# Side-chain chemistry at an antibody interface with a FeoC-domain protein

A surface that mixes hydrocarbon with charge poses a chemical problem: a binder must cover the nonpolar patches without stripping water from polar groups that then find no partner. The target here, an HTH-type FeoC domain-containing transcriptional regulator from Alphaproteobacteria, presents such a surface, with aliphatic side chains lying among lysine, arginine and glutamine. The binder is an antibody Fv. All structures are models, so every effect on binding should be read as a prediction.

Target sequence: MTLVEVKAYLMERHRAGLGEIATHFDASPDTVRQMLGQWIAKGKVRPVDNGSCAAGCHCAIRHDEIYEWVG

Starting Fv: VH: QVQLVQSGAEVKKPGSSVKVSCKASGGSVSTGFIGWVRQAPGQGLEWVGSVYDSVGFTNYARKFQGRVTITADKSSNIAYMELTSLRFEDTAVYYCARQDPVGNRGGYSVFAPAFAVWGQGTTVTVSS VL: QSALTQPPSASGSPGQSVTISCTGTYNDDEDDLDASWYQQHAGKVPKLMIFEVSRRASGVPDRFSGSKSGNTASLTVSGLQAEDEADYYCSSLLLKISGWVFGGGTKLTVL

Predicted structure:
């Protein structure tokens, strides 16, 4: 898995979860975070809210890290 | 406006460690990049590493790998840089600096690829 | 050795224009030089002037401008004033080395 491959994946998908990316590339979540961090620092990717967590659920699903290609 | 205020000057012996703090106000230390940049006397700027706490990203310059740890504490709103096995060559002013968002406030930010806000610097002197 | 090369010095008279270059030594198809520029007066903290090659930071006068041609970024200071005398650093995040790099700095003297 390379920085260029992660870029291409996100450009096609627009948005993707950390787990989705990790499974696709057969990589650890931490490896994916480090690659995404480089693109975030370049201003090409942003982390996004995973959406629909109503106030009552208290978001036990904090492992649903969503990233968006913006570049 | 985010402001960064750093801990005071340190005098250390070779082989020891230093931990510099960087307190943010007007914004969260955890929801953006905090970078560390040093400047030895009479020398240029040198990036040490960065953290983006809420996304679990830490990045260190190769030169410092194994000797540096950069962290952020959301509850206190303080970032830290710890440098171990200090040498005379580590004598420098250490700055913390933040990449500013160019987009949304409040956690959905696109970050400019530049350090927009700087702390006042912390002088670390390594001498025997 | 820095991957970004700057001239060590530059000078001009009040009212003139000066251009400072910053040339990358790394080429990567996915890692275009995306330069930022910092001003540092003696004894002071660095101040961001330009980012994304040509965008001025908030509060920076329009006599500071940035451009790029090929692998060389340029900072142009027009209408030189005495307070422009400072050190100027270019910087970029280089994906090939997974990190930030600063140029060696240019001392700008206003004559």
């Amino acid at each position: 898995m390379t920085l260029v491959e992660v870029k291409a994946y996100l450009m096609e998908r627009h948005r993707a979860g950390l787990g989705e990316i990790a499974t696709h590339f057969d990589a650890s979540p931490d490896t994916v975070r480090q690659m995404l961090g480089q693109w975030i620092a370049k201003g090409k990717v942003r982390p996004v809210d995973n959406g629909s967590c109503a106030a009552g659920c208290h978001c036990a699903i904090r492992h649903d890290e969503i990233y968006e290609w913006v570049g | 406006q985010v402001q960064l205020v750093q801990s005071g000057a340190e005098v250390k012996k070779p082989g020891s460690s230093v931990k510099v703090s960087c307190k943010a106000s007007g914004g969260s230390v955890s929801t953006g990049f905090i970078g560390w940049v040093r400047q030895a006397p009479g020398q240029g700027l040198e990036w040490v590493g960065s953290v983006y706490d809420s996304v679990g990203f830490t990045n260190y310059a190769r030169k410092f790998q194994g000797r540096v740890t950069i962290t952020a504490d959301k509850s206190s709103n303080i970032a830290y840089m710890e440098l171990t096995s200090l040498r005379f060559e580590d004598t420098a002013v250490y700055y913390c600096a933040r990449q500013d968002p160019v987009g949304n406030r409040g956690g959905y930010s696109v970050f400019a690829p530049a350090f927009a806000v700087w702390g006042q610097g912390t002088t670390v002197t390594v001498s025997s | 050795q820095s991957a970004l090369t700057q001239p060590p010095s530059a000078s001009g008279s009040p009212g003139q224009s000066v251009t400072i270059s910053c040339t990358g030594t790394y080429n990567d198809d996915e890692d275009d030089l995306d330069a930022s520029w910092y001003q540092q007066h003696a004894g002071k903290v660095p101040k961001l002037m330009i980012f994304e090659v040509s965008r001025r930071a908030s509060g920076v006068p329009d006599r500071f401008s940035g451009s790029k041609s090929g692998n060389t970024a340029s900072l142009t200071v027009s209408g030189l004033q005495a307070e422009d005398e400072a050190d100027y650093y270019c910087s970029s995040l280089l994906l090939k080395i997974s990190g930030w790099v600063f140029g060696g700095g240019t001392k700008l003297t206003v004559l």

Numbering is sequential along each chain and follows no antibody scheme. Binder residues are labelled heavy or light, and unlabelled residues belong to the target.

The site centers on a helical stretch from Arg33 to Lys42, accompanied by helical Leu3, Val4 and Lys7, strand residues Arg46, Pro47 and Tyr67, and loop residues Gly43 and Val70. Each step makes one mutation in the parent sequence, meaning the best design so far, and is compared with it.

## 1. Light D31K

With light D31K, in CDR-L1, predicted affinity is essentially unchanged. The aspartate forms a salt bridge with Lys42, whereas the lysine finds no steady partner, and light Glu30 also loses contact with Val4. Tolerance of a charge reversal suggests that this bridge contributes little. The parent sequence is kept.

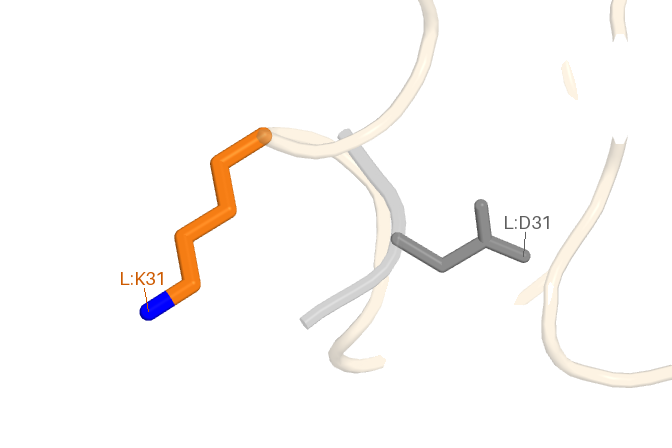
Light D31K, with the old binder laid onto the new pose, shows the old side chain in gray and the new in orange; target residues, blue in the close-ups, are too distant to appear here. Each close-up shows one of several predicted models, with close polar atoms joined by dashes; the text goes by what most predictions agree on, which may be fewer bonds.

## 2. Light L95Y

Light L95Y, in CDR-L3, is computed to be unfavorable. Leucine nestles against Leu3, Trp39 and Lys42, but tyrosine keeps only Leu3. A flat, longer ring probably fits this recess less well than a branched aliphatic group. A new contact between heavy Tyr108 and Arg46 does not compensate, and the leucine stays.

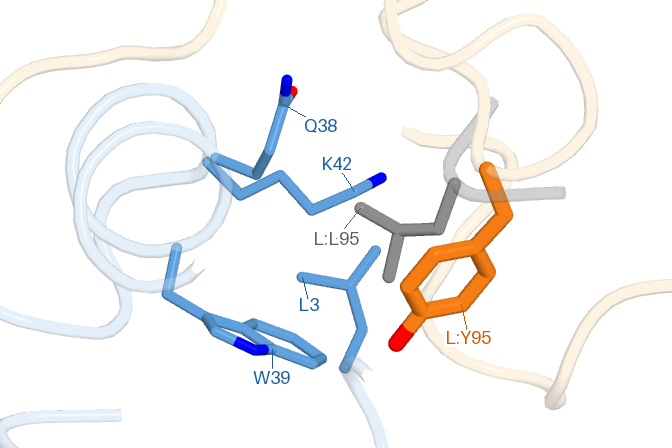
Light L95Y is shown with target Leu3, Gln38, Trp39 and Lys42.

## 3. Light S98Q

Predicted affinity rises with light S98Q, also in CDR-L3. Serine only grazes Gln38, while glutamine lies against both Gln38 and Leu3. Its extra length plausibly fills space while keeping a polar tip suited to a mixed surface. Elsewhere, heavy Tyr108 gains contact with Arg46, and the backbone of heavy Thr58 loses its hydrogen bond to Gln34. This variant becomes the parent sequence.

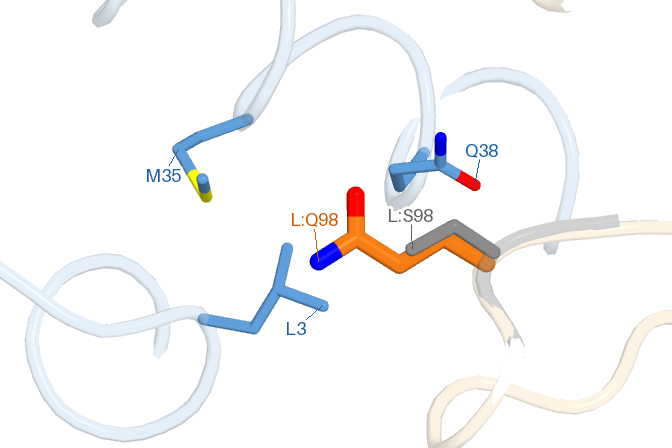
Light S98Q is shown with target Leu3, Met35 and Gln38.

## 4. Heavy F33N

For heavy F33N, in CDR-H1, predicted affinity is much lower. Phenylalanine covers Ile40 and Ala41, and asparagine holds neither. Heavy Tyr52 shifts from Ile40 to Ala41, while heavy Val55 picks up Ile40. A polar amide is likely a poor neighbor for these hydrocarbon side chains, which offer it no hydrogen bonds. The mutation is discarded.

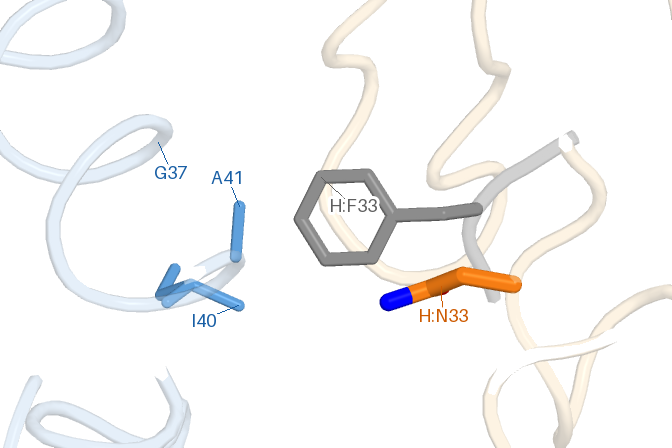
Heavy F33N is shown with target Gly37, Ile40 and Ala41.

## 5. Heavy F33V

Heavy F33V leaves predicted affinity about level. Valine merely brushes Ile40, giving up most of the ring's contact, but heavy Val55 reaches Ile40 and Tyr67, and heavy Thr58 recovers its backbone hydrogen bond to Gln34. Set beside asparagine, this suggests that nonpolar character matters more here than size, although the neighboring adjustments may also help. The parent sequence retains phenylalanine.

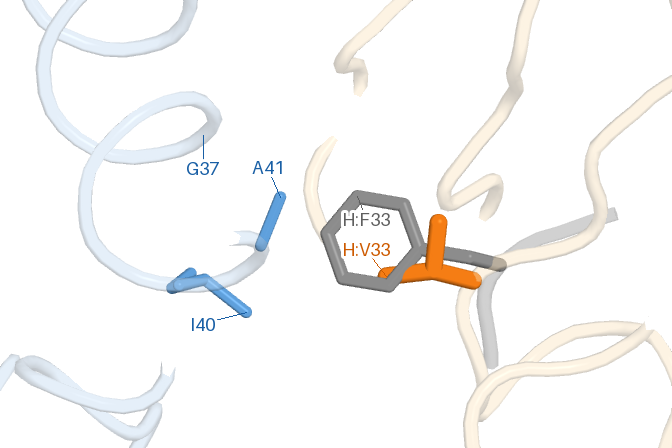
Heavy F33V is shown with target Gly37, Ile40 and Ala41.

## 6. Light D31E

Light D31E makes no clear difference to predicted affinity. Glutamate preserves the negative charge, yet it loses the salt bridge to Lys42 and makes no lasting contact. As in step 1, the bridge appears dispensable, perhaps because water competes well for both charges. Aspartate remains.

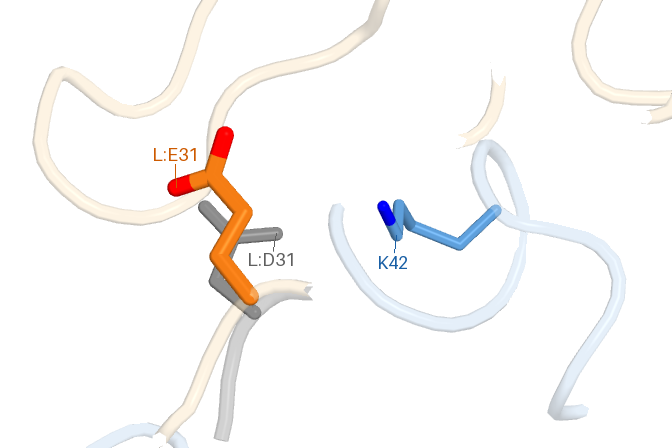
Light D31E is shown with target Lys42.

## 7. Heavy N59M

Predicted affinity falls with heavy N59M, in CDR-H2. Asparagine makes glancing contact with Gln38, and methionine is similarly marginal against Gln38 and Ala41. These contacts do not explain the decline, and the mutation is not carried forward.

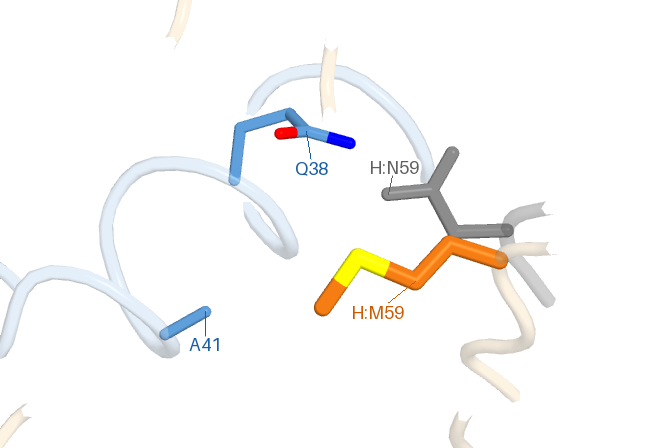
Heavy N59M is shown with target Gln38 and Ala41.

## 8. Heavy V55W

The CDR-H2 mutation heavy V55W is computed to be unfavorable. Valine rests on Pro47, whereas tryptophan spreads over Ile40, Pro47 and Tyr67 and hydrogen-bonds to Tyr67. Heavy Asn59 also gains a hydrogen bond to Gln38, but light Gln98 loses its contact with that residue. The bulky indole may disturb the fit nearby, so that broader contact brings no net benefit. Valine is kept.

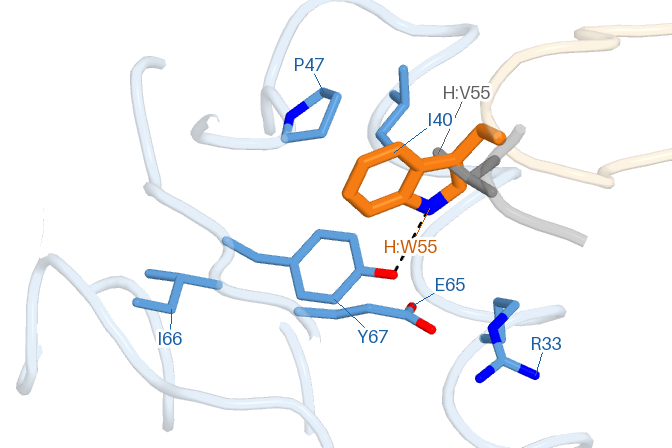
Heavy V55W is shown with target Arg33, Ile40, Pro47, Glu65, Ile66 and Tyr67.

## 9. Heavy F57L

With heavy F57L, in CDR-H2, predicted affinity is lower. The phenyl ring lies over Gln34, Gly37 and Gln38. Leucine trades Gln38 for Arg33, and light Gln98 parts from Leu3. Glycine leaves a flat patch on a helix, which a ring probably covers better than a branched chain does. The parent sequence stands.

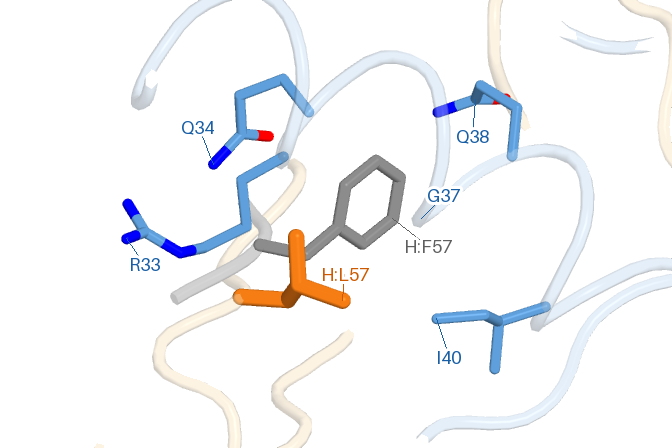
Heavy F57L is shown with target Arg33, Gln34, Gly37, Gln38 and Ile40.

## 10. Heavy S109L

Predicted affinity holds steady after heavy S109L, in CDR-H3. Serine and leucine alike only skim Arg46, so the added hydrocarbon apparently finds little to cover. The mutation is not adopted.

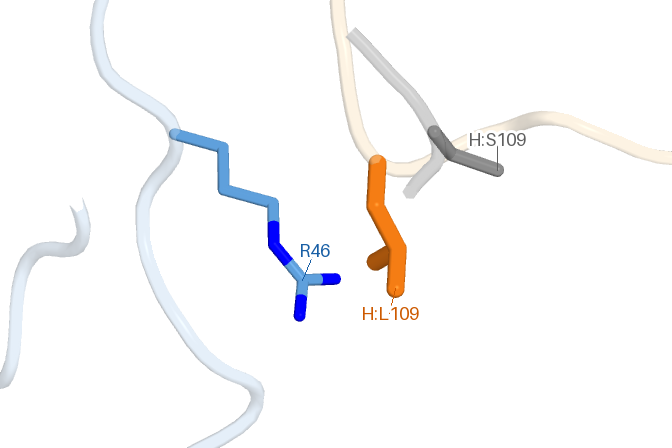
Heavy S109L is shown with target Arg46.

## 11. Heavy S109Y

Heavy S109Y is computed to be neutral. An aromatic ring can stack against arginine, but this tyrosine is as peripheral to Arg46 as the serine it replaces. The position probably faces mostly solvent, and serine stays.

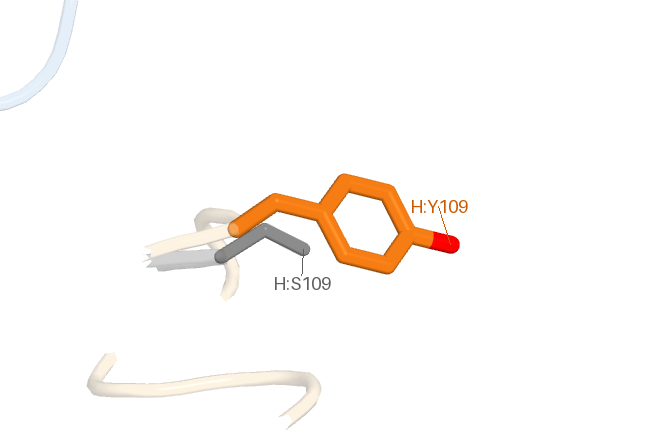
Heavy S109Y is shown with no target residue near enough to be drawn.

## 12. Heavy Y108W

For heavy Y108W, in CDR-H3, predicted affinity is about the same. Both rings lean on Arg46, and heavy Thr58 regains its backbone hydrogen bond to Gln34. The larger ring recruits no further partner, which may be why it offers no advantage. The parent sequence is unchanged.

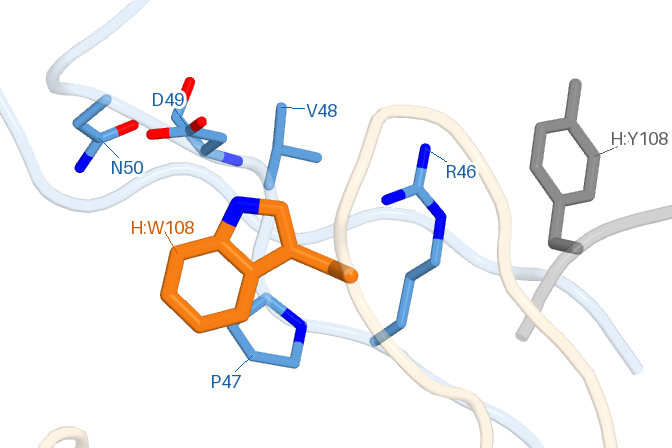
Heavy Y108W, with the old binder laid onto the new pose, is shown with target Arg46, Pro47, Val48, Asp49 and Asn50.

## 13. Heavy Y108V

Heavy Y108V is computed to be favorable. Valine preserves the tyrosine's contact with Arg46 and adds Val70. A compact, branched group seems to settle against the arginine and the target's valine in a way that neither ring does. This variant, which also carries light S98Q, becomes the parent sequence.

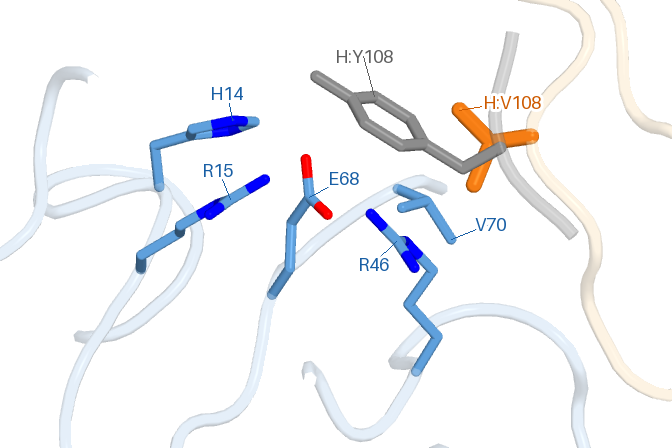
Heavy Y108V is shown with target His14, Arg15, Arg46, Glu68 and Val70.

## 14. Heavy R105S

Heavy R105S, in CDR-H3, has no appreciable effect on predicted affinity. Neither arginine nor serine engages the target steadily, consistent with a charge that lies outside the interface. Arginine is retained.

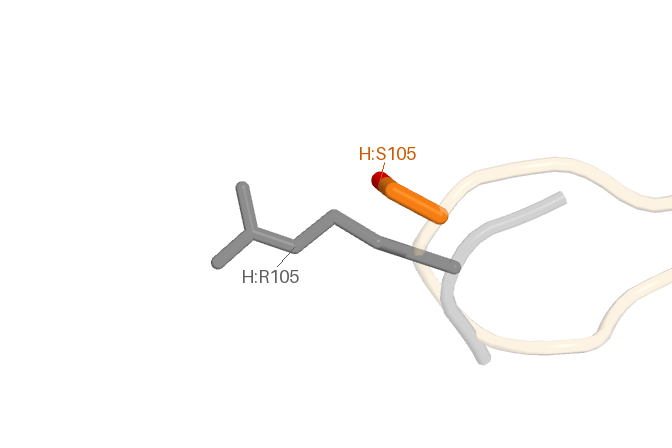
Heavy R105S is shown with no target residue within drawing range.

## 15. Light E30D

Predicted affinity scarcely moves with light E30D, in CDR-L1. Glutamate contacts Val4 and forms a salt bridge with Lys7, while the shorter aspartate keeps only Val4. This ion pair, too, appears to add little. The parent sequence keeps glutamate.

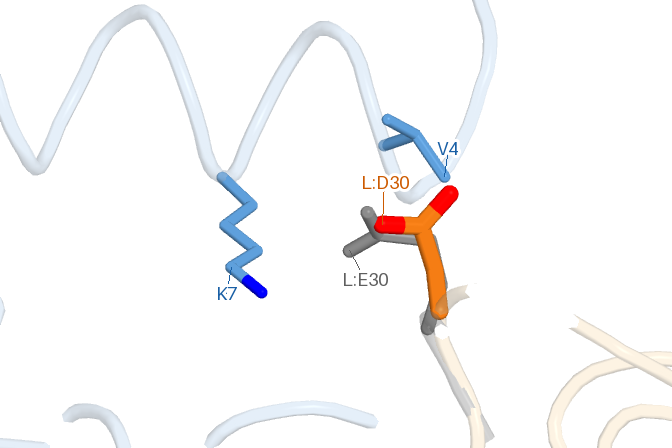
Light E30D is shown with target Val4 and Lys7.

## 16. Heavy T58M

The CDR-H2 mutation heavy T58M is computed to be neutral. In the current parent sequence, threonine hydrogen-bonds to Gln34 through its backbone, and methionine does the same. A main-chain interaction can survive a change of side chain, which likely accounts for the tolerance. Threonine stays.

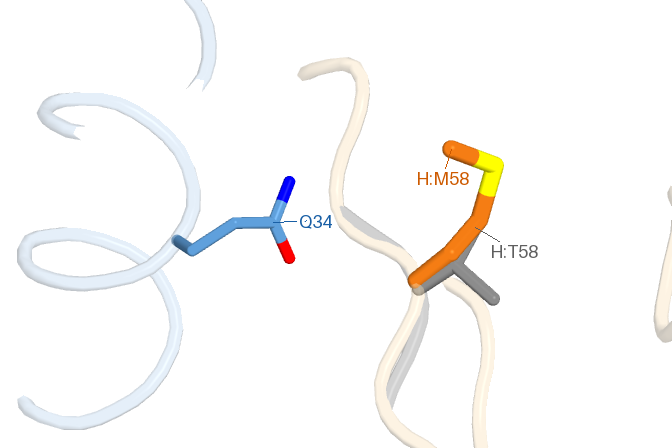
Heavy T58M is shown with target Gln34.

## 17. Light L93E

With light L93E, in CDR-L3, predicted affinity falls sharply. Leucine sits against Ala41 and Lys42, and its backbone hydrogen-bonds to Lys42. Glutamate keeps the Lys42 interactions and adds a hydrogen bond to that residue's backbone, but loses Ala41 and forms no salt bridge.

Other contacts also disappear: heavy Phe111 with Ile40, light Gln98 with Gln38, and the bridge from light Asp31 to Lys42. Placing a carboxylate in a sheltered, nonpolar spot probably costs more than the new bond repays and unsettles both chains. The mutation is rejected.

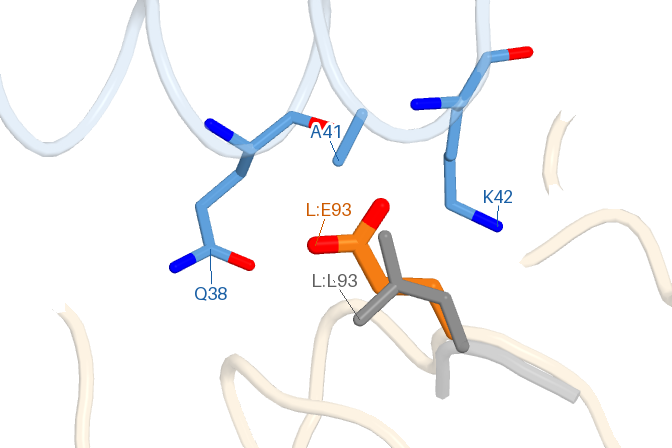
Light L93E is shown with target Gln38, Ala41 and Lys42.

## The resulting design

The best design is that of step 13, combining light S98Q and heavy Y108V. Its predicted affinity is much higher than that of the starting Fv, and its interface is modelled with confidence.

Final Fv: VH: QVQLVQSGAEVKKPGSSVKVSCKASGGSVSTGFIGWVRQAPGQGLEWVGSVYDSVGFTNYARKFQGRVTITADKSSNIAYMELTSLRFEDTAVYYCARQDPVGNRGGVSVFAPAFAVWGQGTTVTVSS VL: QSALTQPPSASGSPGQSVTISCTGTYNDDEDDLDASWYQQHAGKVPKLMIFEVSRRASGVPDRFSGSKSGNTASLTVSGLQAEDEADYYCSSLLLKIQGWVFGGGTKLTVL

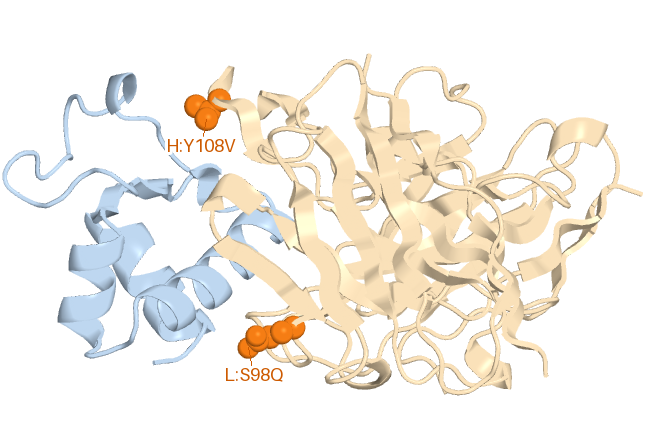
The whole final complex shows the target in pale blue and the binder in pale orange, with side chains that differ from the start as orange spheres.

## What the target asks of a binder

The predictions favor well-fitted nonpolar coverage of the helix from Gln34 to Lys42. Ile40 and Ala41 call for a hydrophobic residue at heavy 33, either phenylalanine or valine, while the surface around Gly37 prefers phenylalanine to leucine at heavy 57. Leucines suit light 93, against Ala41 and Lys42, and light 95, against Leu3, Trp39 and Lys42. Heavy Tyr52, Gln99, Val110, Phe111 and Pro113 also contribute contacts in the model, but are untested.

Around this core, the models favor glutamine at light 98, spanning Leu3 and Gln38, and compact valines at heavy 108, beside Arg46 and Val70, and heavy 55, on Pro47. The salt bridges from light 30 and 31 appear optional, and heavy 58, 105 and 109 tolerate the substitutions tried.

The changes to avoid most are a polar amide at heavy 33 and a negative charge at light 93. Large rings at heavy 55 or light 95, and methionine at heavy 59, are also computed to be unfavorable. On this surface, predicted affinity seems to depend more on a side chain's shape and polarity than on how much of the target it reaches.